A nanobody against a DUF2922 domain-containing protein

A phenylalanine in a loop is the only aromatic residue at the site considered here, on a DUF2922 domain-containing protein from Eubacteriales. The site also takes in the helix that leads into this loop and parts of the nearby strands.

The target sequence, which may be one domain of the protein, is: MKGGIFKMADKSLVMTFINQEGTRANITLPGVKDNITQQEVSVVMDTIIAGNVFASSGGDLLSKHSAQVTERNVTELNVR

The starting binder, a nanobody of 119 residues, is: QVQLVESGGGLVQAGGSLRLSCGASGTTSRFFLMGWYRQASGKQRELVASIIMESYTYYADSVKGRFTISRDNAKNTVYLQMNSLKPEDTAVYYCKAAGTRNGVPGVYWGQGTQVTVSS

In silico complex, binder last:
Amino acid sequence: MKGGIFKMADKSLVMTFINQEGTRANITLPGVKDNITQQEVSVVMDTIIAGNVFASSGGDLLSKHSAQVTERNVTELNVR
Amino acid sequence: QVQLVESGGGLVQAGGSLRLSCGASGTTSRFFLMGWYRQASGKQRELVASIIMESYTYYADSVKGRFTISRDNAKNTVYLQMNSLKPEDTAVYYCKAAGTRNGVPGVYWGQGTQVTVSS
């Protein structure tokens, strides 16, 4: 395997909520900053709940379940 | 305090287009969540479209493909481009914005702007 590759980090925030029916609903935000903190995420999730701007199949979002940051790294290979 | 002001409503023929704007005053803080609701006479207010930050968008099925939400973060402004309007789109359209003040969520509504689509 040879050089000439560039890595691109692409972080997404996956936020999971519990709706009125008790089922999970996810909202994913792409392009989040590298140094996002637990407190920043918690406040964002609280604001999404308070804002009530999403319809889920199980009703309004009531509480926070979990959150995770996912990262996609792409390494292009020179195959010529 | 914080005021949201809608503009761009009016009377339009079916098949036409309108662009709604909603600007915030009374704060320099950015709202990270903004959206549009509508309420037709005698019906419940319904979510039409929303945007989180600059990227995550949601559309109600009834407007998908016809309406586009966008925002200008520098101006604390959200837009709703409404194309291919139908009589059933007739409603009062409300802007909603949410953000934080000192770590506390705040949610704000505009006063509404009338959109009337004639056949």

All structures and outcomes here are computed rather than measured, with each mutation judged from a predicted interface. Residues are numbered sequentially along each chain, not by an antibody scheme. Each step mutates the running best and is compared with it. At first this is the starting nanobody, which cannot be placed on the target with confidence.

Step 1. S55L/P105N is predicted to weaken binding. A small polar side chain in CDR2 becomes a hydrophobic one, and a rigid proline in CDR3 becomes a more flexible asparagine. Neither design has a reliable placement, so contacts cannot explain the difference. The starting nanobody remains the running best.

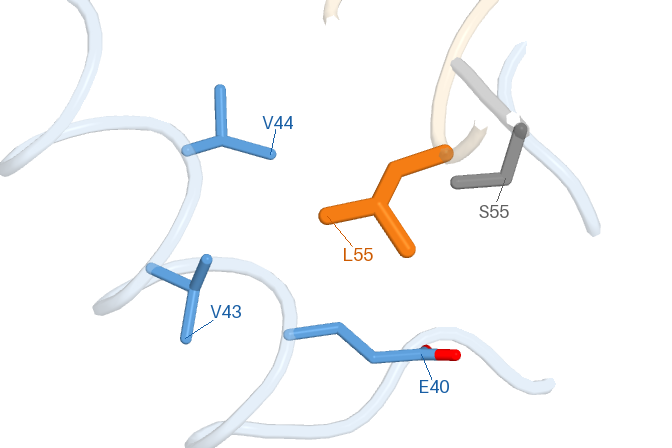
S55L near target E40, V43 and V44, with the earlier binder overlaid on the new pose; close-ups show the old side chain in gray, the new one in orange and target residues in blue. Dashes in these pictures mark polar contacts in a single prediction; the text goes by what most predictions agree on, which may be fewer bonds.

Step 2. L33V/Y58Q brings a large predicted gain, and the nanobody now takes up a defined position. In CDR1, V33 rests against target T47, I48 and V53. In CDR2, Q58 lies against target F54 and A55 and hydrogen-bonds to the A55 backbone. The smaller side chains may let the surfaces meet more closely, but their contributions cannot be separated. Both are carried forward.

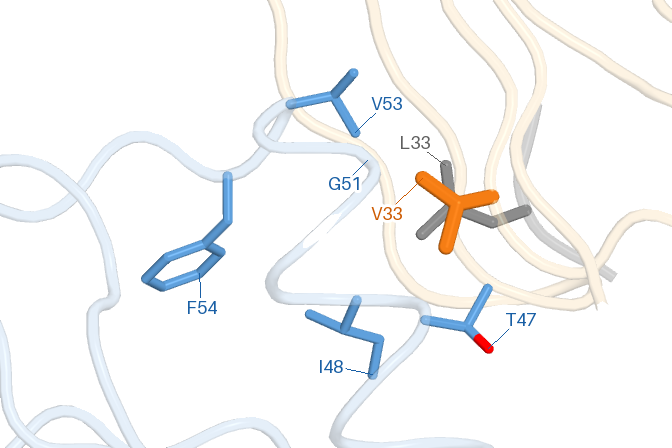
L33V beside target T47, I48, G51, V53 and F54.

Step 3. With I52L/G99Y, the modelled interaction gets much stronger. In CDR2, I52 meets target I27 and I48, whereas L52, branching farther from the backbone, bridges target L29, I48 and F54 from strand, helix and loop. Y99 in CDR3 only grazes target T47, as the glycine does. Elsewhere, binder S50 gains contact with target F54, binder M53 reaches target V44, and binder T100 hydrogen-bonds to target T47. Binder V33 and Q58 stop packing against target V53 and A55, respectively. The contacts suggest a better hydrophobic fit, though neither mutation is tested alone. Both are kept.

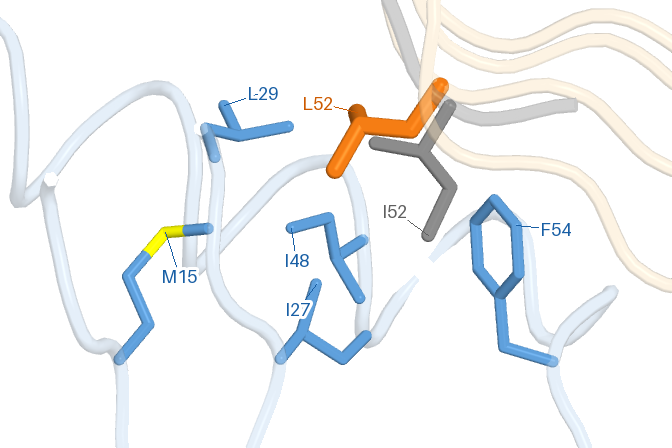
I52L among target M15, I27, L29, I48 and F54.

Step 4. Y56N/K96I is predicted to diminish binding sharply, and the variant has no dependable placement. In the running best, Y56 of CDR2 lies against target I27 and F54, while K96 of CDR3 touches target V53 and hydrogen-bonds to the backbone of target G51. Asparagine lacks the ring's broad surface and isoleucine has no side-chain donor, so either could be responsible. The pair is discarded.

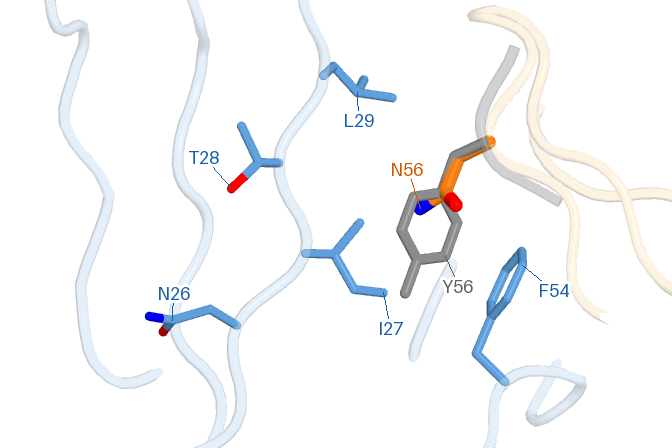
Y56N, overlaid on the earlier pose, with target N26, I27, T28, L29 and F54.

Step 5. P105Y gives a predicted loss. The CDR3 proline sits against D46 and A50 on the target helix. Tyrosine keeps contact with D46 and adds a hydrogen bond to it, but gives up A50. The new bond apparently does not make up for proline's compact fit or its restraint on the loop, and proline stays.

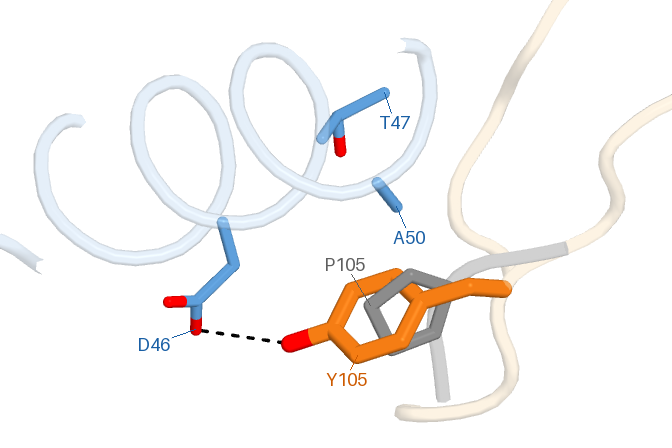
P105Y alongside target D46, T47 and A50.

Step 6. The modelled interface deteriorates greatly with Y56M/A98V, leaving the nanobody's position uncertain. A flexible chain replaces the ring that covers target I27 and F54. In CDR3, valine adds bulk where alanine just brushes target T47 and G51. Lost aromatic packing and crowding against the helix are both plausible causes. Neither mutation is kept.

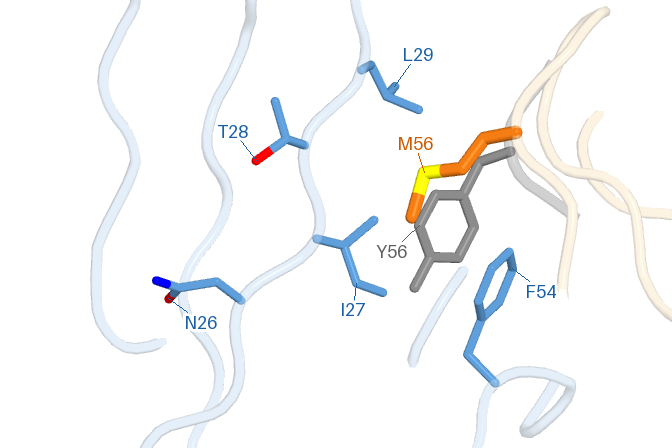
Y56M with target N26, I27, T28, L29 and F54.

Step 7. L52Y is predicted to weaken binding severely, and no reliable arrangement of the complex remains. Leucine fits between target L29, I48 and F54. Tyrosine probably asks too much of that space, bringing a larger, rigid ring and a polar hydroxyl into hydrophobic surroundings. Leucine is retained.

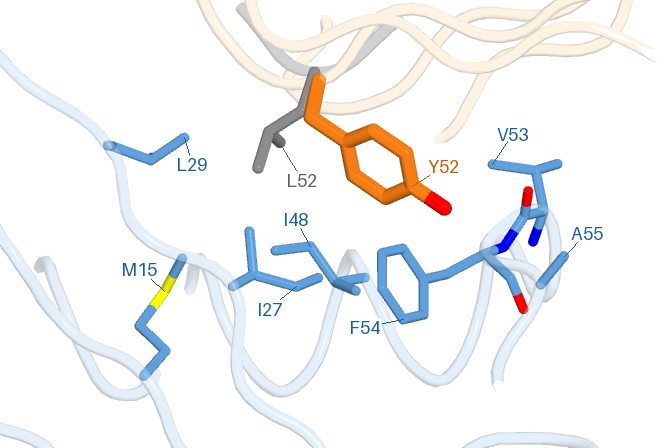
L52Y amid target M15, I27, L29, I48, V53, F54 and A55.

Step 8. S50F produces a large predicted loss. Both side chains at this CDR2 position touch target V53 and F54, but only serine hydrogen-bonds to the V53 backbone. Binder L52 also trades target L29 and F54 for I27, and the binder's framework residue Y37 loses its packing against target V53. Binder F32 and V33 pick up target V43 and V53, respectively. The ring seems both to cost a hydrogen bond and to displace its neighbours, and serine stays.

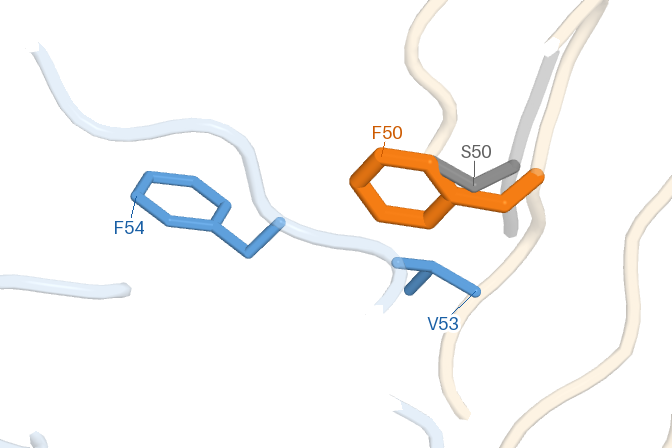
S50F next to target V53 and F54.

Step 9. With Q58N/T100S, the modelled interaction gets much weaker. Each side chain is just one carbon smaller. Q58 touches target F54 and bonds to the backbone of target A55, whereas N58 makes no consistent contact. In CDR3, T100 touches target V43 and bonds to target T47, whereas S100 merely skims both. This step cannot apportion the loss, and the pair is dropped.

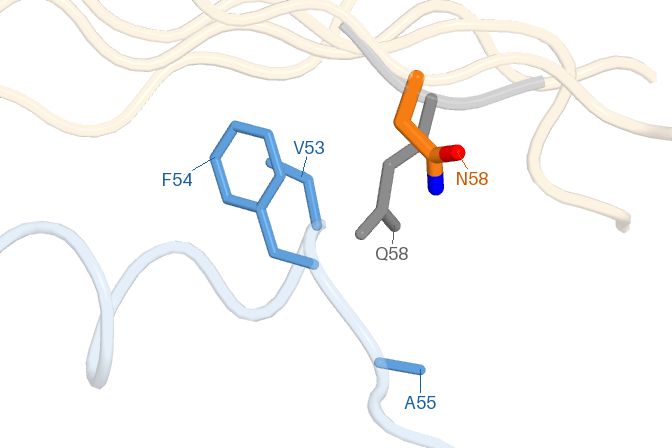
Q58N beside target V53, F54 and A55.

Step 10. Q58N alone is also predicted to diminish binding greatly. Asparagine only brushes target V53, F54 and A55, and the backbone hydrogen bond is gone. Binder M53 loses target V44, while binder V33 regains target V53. Since the amide group is the same, the likely problem is reach. This mutation suffices for a large loss, leaving the effect of T100S unknown. Glutamine is retained.

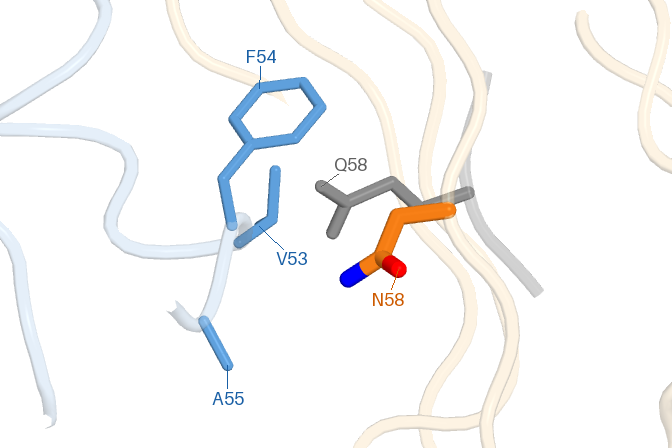
Q58N as a single mutation, with target V53, F54 and A55.

Step 11. L52G/Y56W makes the modelled interface deteriorate markedly, and the nanobody docks differently. Glycine gives up leucine's contacts with target L29, I48 and F54 and scarcely reaches target V53. Tryptophan lies against target A55 and S56 instead of I27 and F54. A larger ring nearby does not appear to substitute for the missing leucine, and the running best is unchanged.

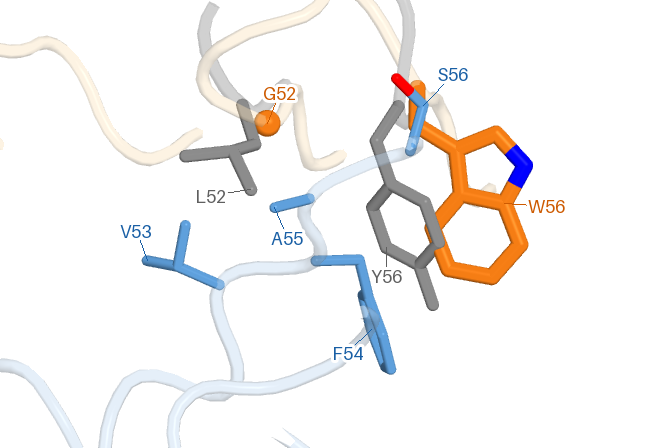
L52G/Y56W with target V53, F54, A55 and S56, the earlier binder overlaid on the new pose.

Step 12. V107A leaves predicted binding about the same. The CDR3 valine rests on target A50, while alanine makes only glancing contact with target A50 and G51. This bit of packing therefore seems to contribute little. The running best keeps its valine.

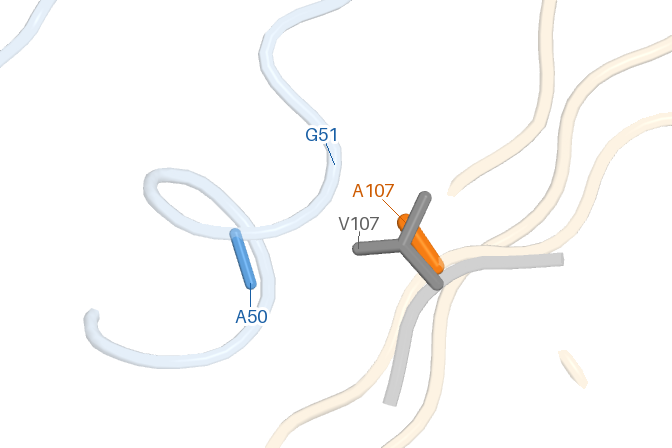
V107A near target A50 and G51.

Step 13. V33T/A98L leads to a large predicted loss, with no trustworthy placement. Threonine resembles valine in shape but would bring a hydroxyl to the contact with target T47 and I48. Leucine needs far more room than the alanine beside target T47 and G51. As in step 6, a larger residue 98 accompanies a loss, but again it is not tested alone. Both mutations are set aside.

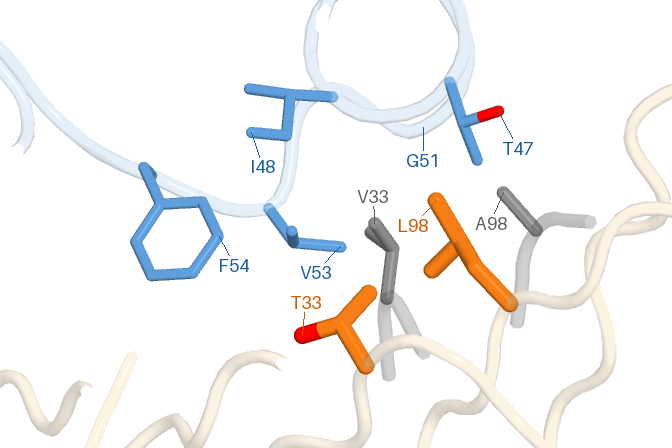
V33T/A98L with target T47, I48, G51, V53 and F54.

Step 14. G106L is predicted to strengthen binding. Neither residue at this CDR3 position makes lasting contact with the target, and binder T100 loses its hydrogen bond to target T47, so the contacts do not explain the gain. Replacing glycine may limit the loop's flexibility, though that is conjecture. The mutation joins the running best.

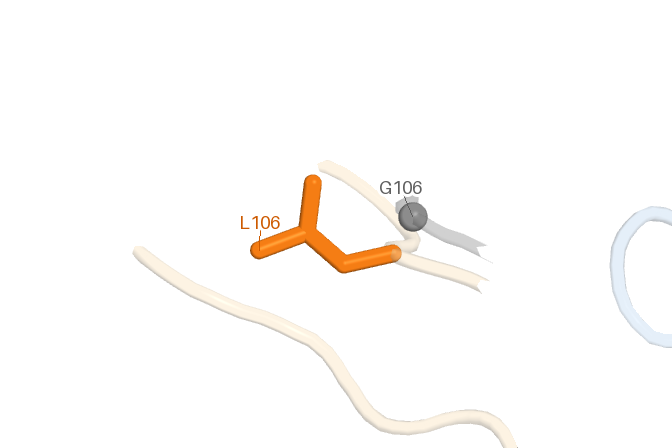
G106L, with no target residue close enough to be drawn.

Step 15. The modelled interaction gets far weaker with S50I/S55N, and the nanobody adopts another pose. Serine 50's packing against target V53 and F54 and its backbone hydrogen bond give way to a faint contact between isoleucine and target T47. Binder residue 55 stays marginal, grazing target L29 and P30 before and P30 and G31 after. Step 8 makes position 50 the likelier cause, without proving it. Neither mutation is kept.

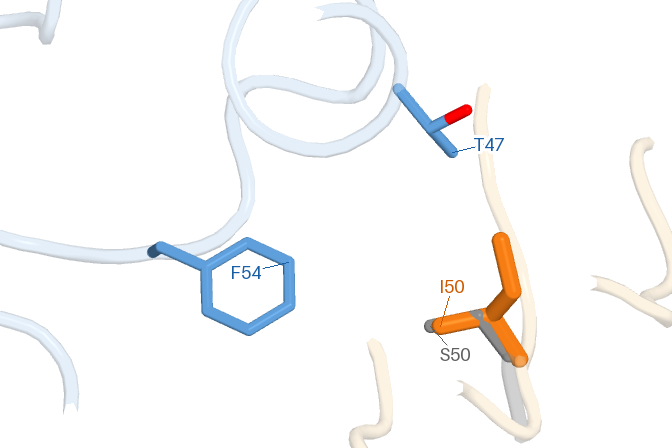
S50I with target T47 and F54, the earlier binder overlaid on the new pose.

Step 16. S50I/Y99F is predicted to weaken binding greatly. The nanobody shifts, and I50 again leaves the target loop and only grazes target T47. Binder residue 99 moves its light contact from target T47 to V43. Binder V33 loses target I48, binder Y37 loses its bond to the target N52 backbone, and binder F32 trades target T47 for E40 and V43. Binder R30 also approaches the like charge of target K33. S50I is common to this loss and the previous one, which points to it without isolating it. The pair is discarded.

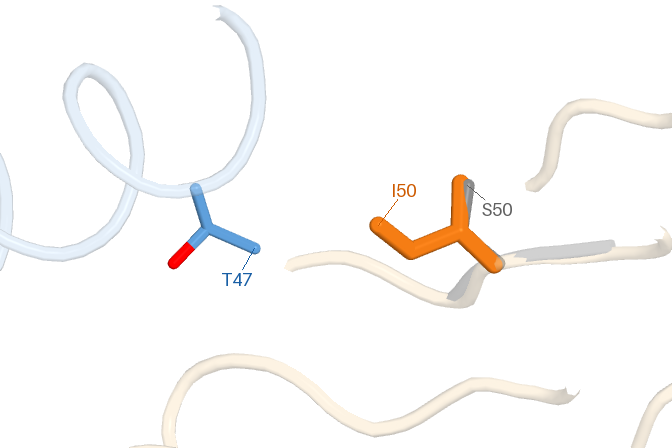
S50I with target T47, the earlier binder overlaid on the new pose.

The best design overall comes from step 14. It carries L33V/I52L/Y58Q/G99Y/G106L and has a confidently modelled interface, a large predicted gain over the start.

Its sequence is: QVQLVESGGGLVQAGGSLRLSCGASGTTSRFFVMGWYRQASGKQRELVASILMESYTQYADSVKGRFTISRDNAKNTVYLQMNSLKPEDTAVYYCKAAYTRNGVPLVYWGQGTQVTVSS

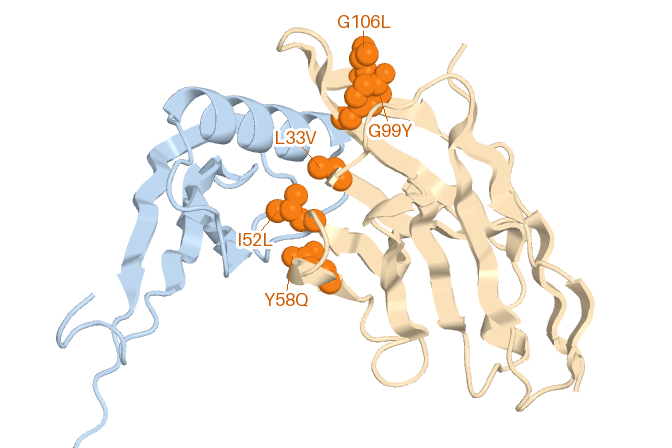
The whole final complex, with the target in pale blue, the binder in pale orange and the side chains that differ from the start as orange spheres.

The predictions favor a binder that covers the target's hydrophobic patch with closely sized side chains. Leucine at binder position 52 spans target L29, I48 and F54, valine at 33 meets target T47 and I48, and an aromatic ring at 56 covers target I27 and F54, although the evidence for 33 and 56 comes only from paired mutations. Binder F32, M53, T100 and P105 extend the contact along the helix, with proline preferred to tyrosine at 105.

They also favor polar side chains that reach the target's backbone where the helix runs into the loop. Binder K96, Y37, S50 and Q58 hydrogen-bond to target G51, N52, V53 and A55, respectively. Position 50 is best served by a small hydroxyl side chain, and position 58 by an amide of glutamine's length. The models argue against hydrophobic bulk at 50, tyrosine at 52 and a shorter amide at 58, and more tentatively against removing the side chain at 52 or enlarging A98. There is more latitude late in CDR3, where alanine is tolerated at 107 and leucine at 106 is predicted to boost binding without any steady contact with the target.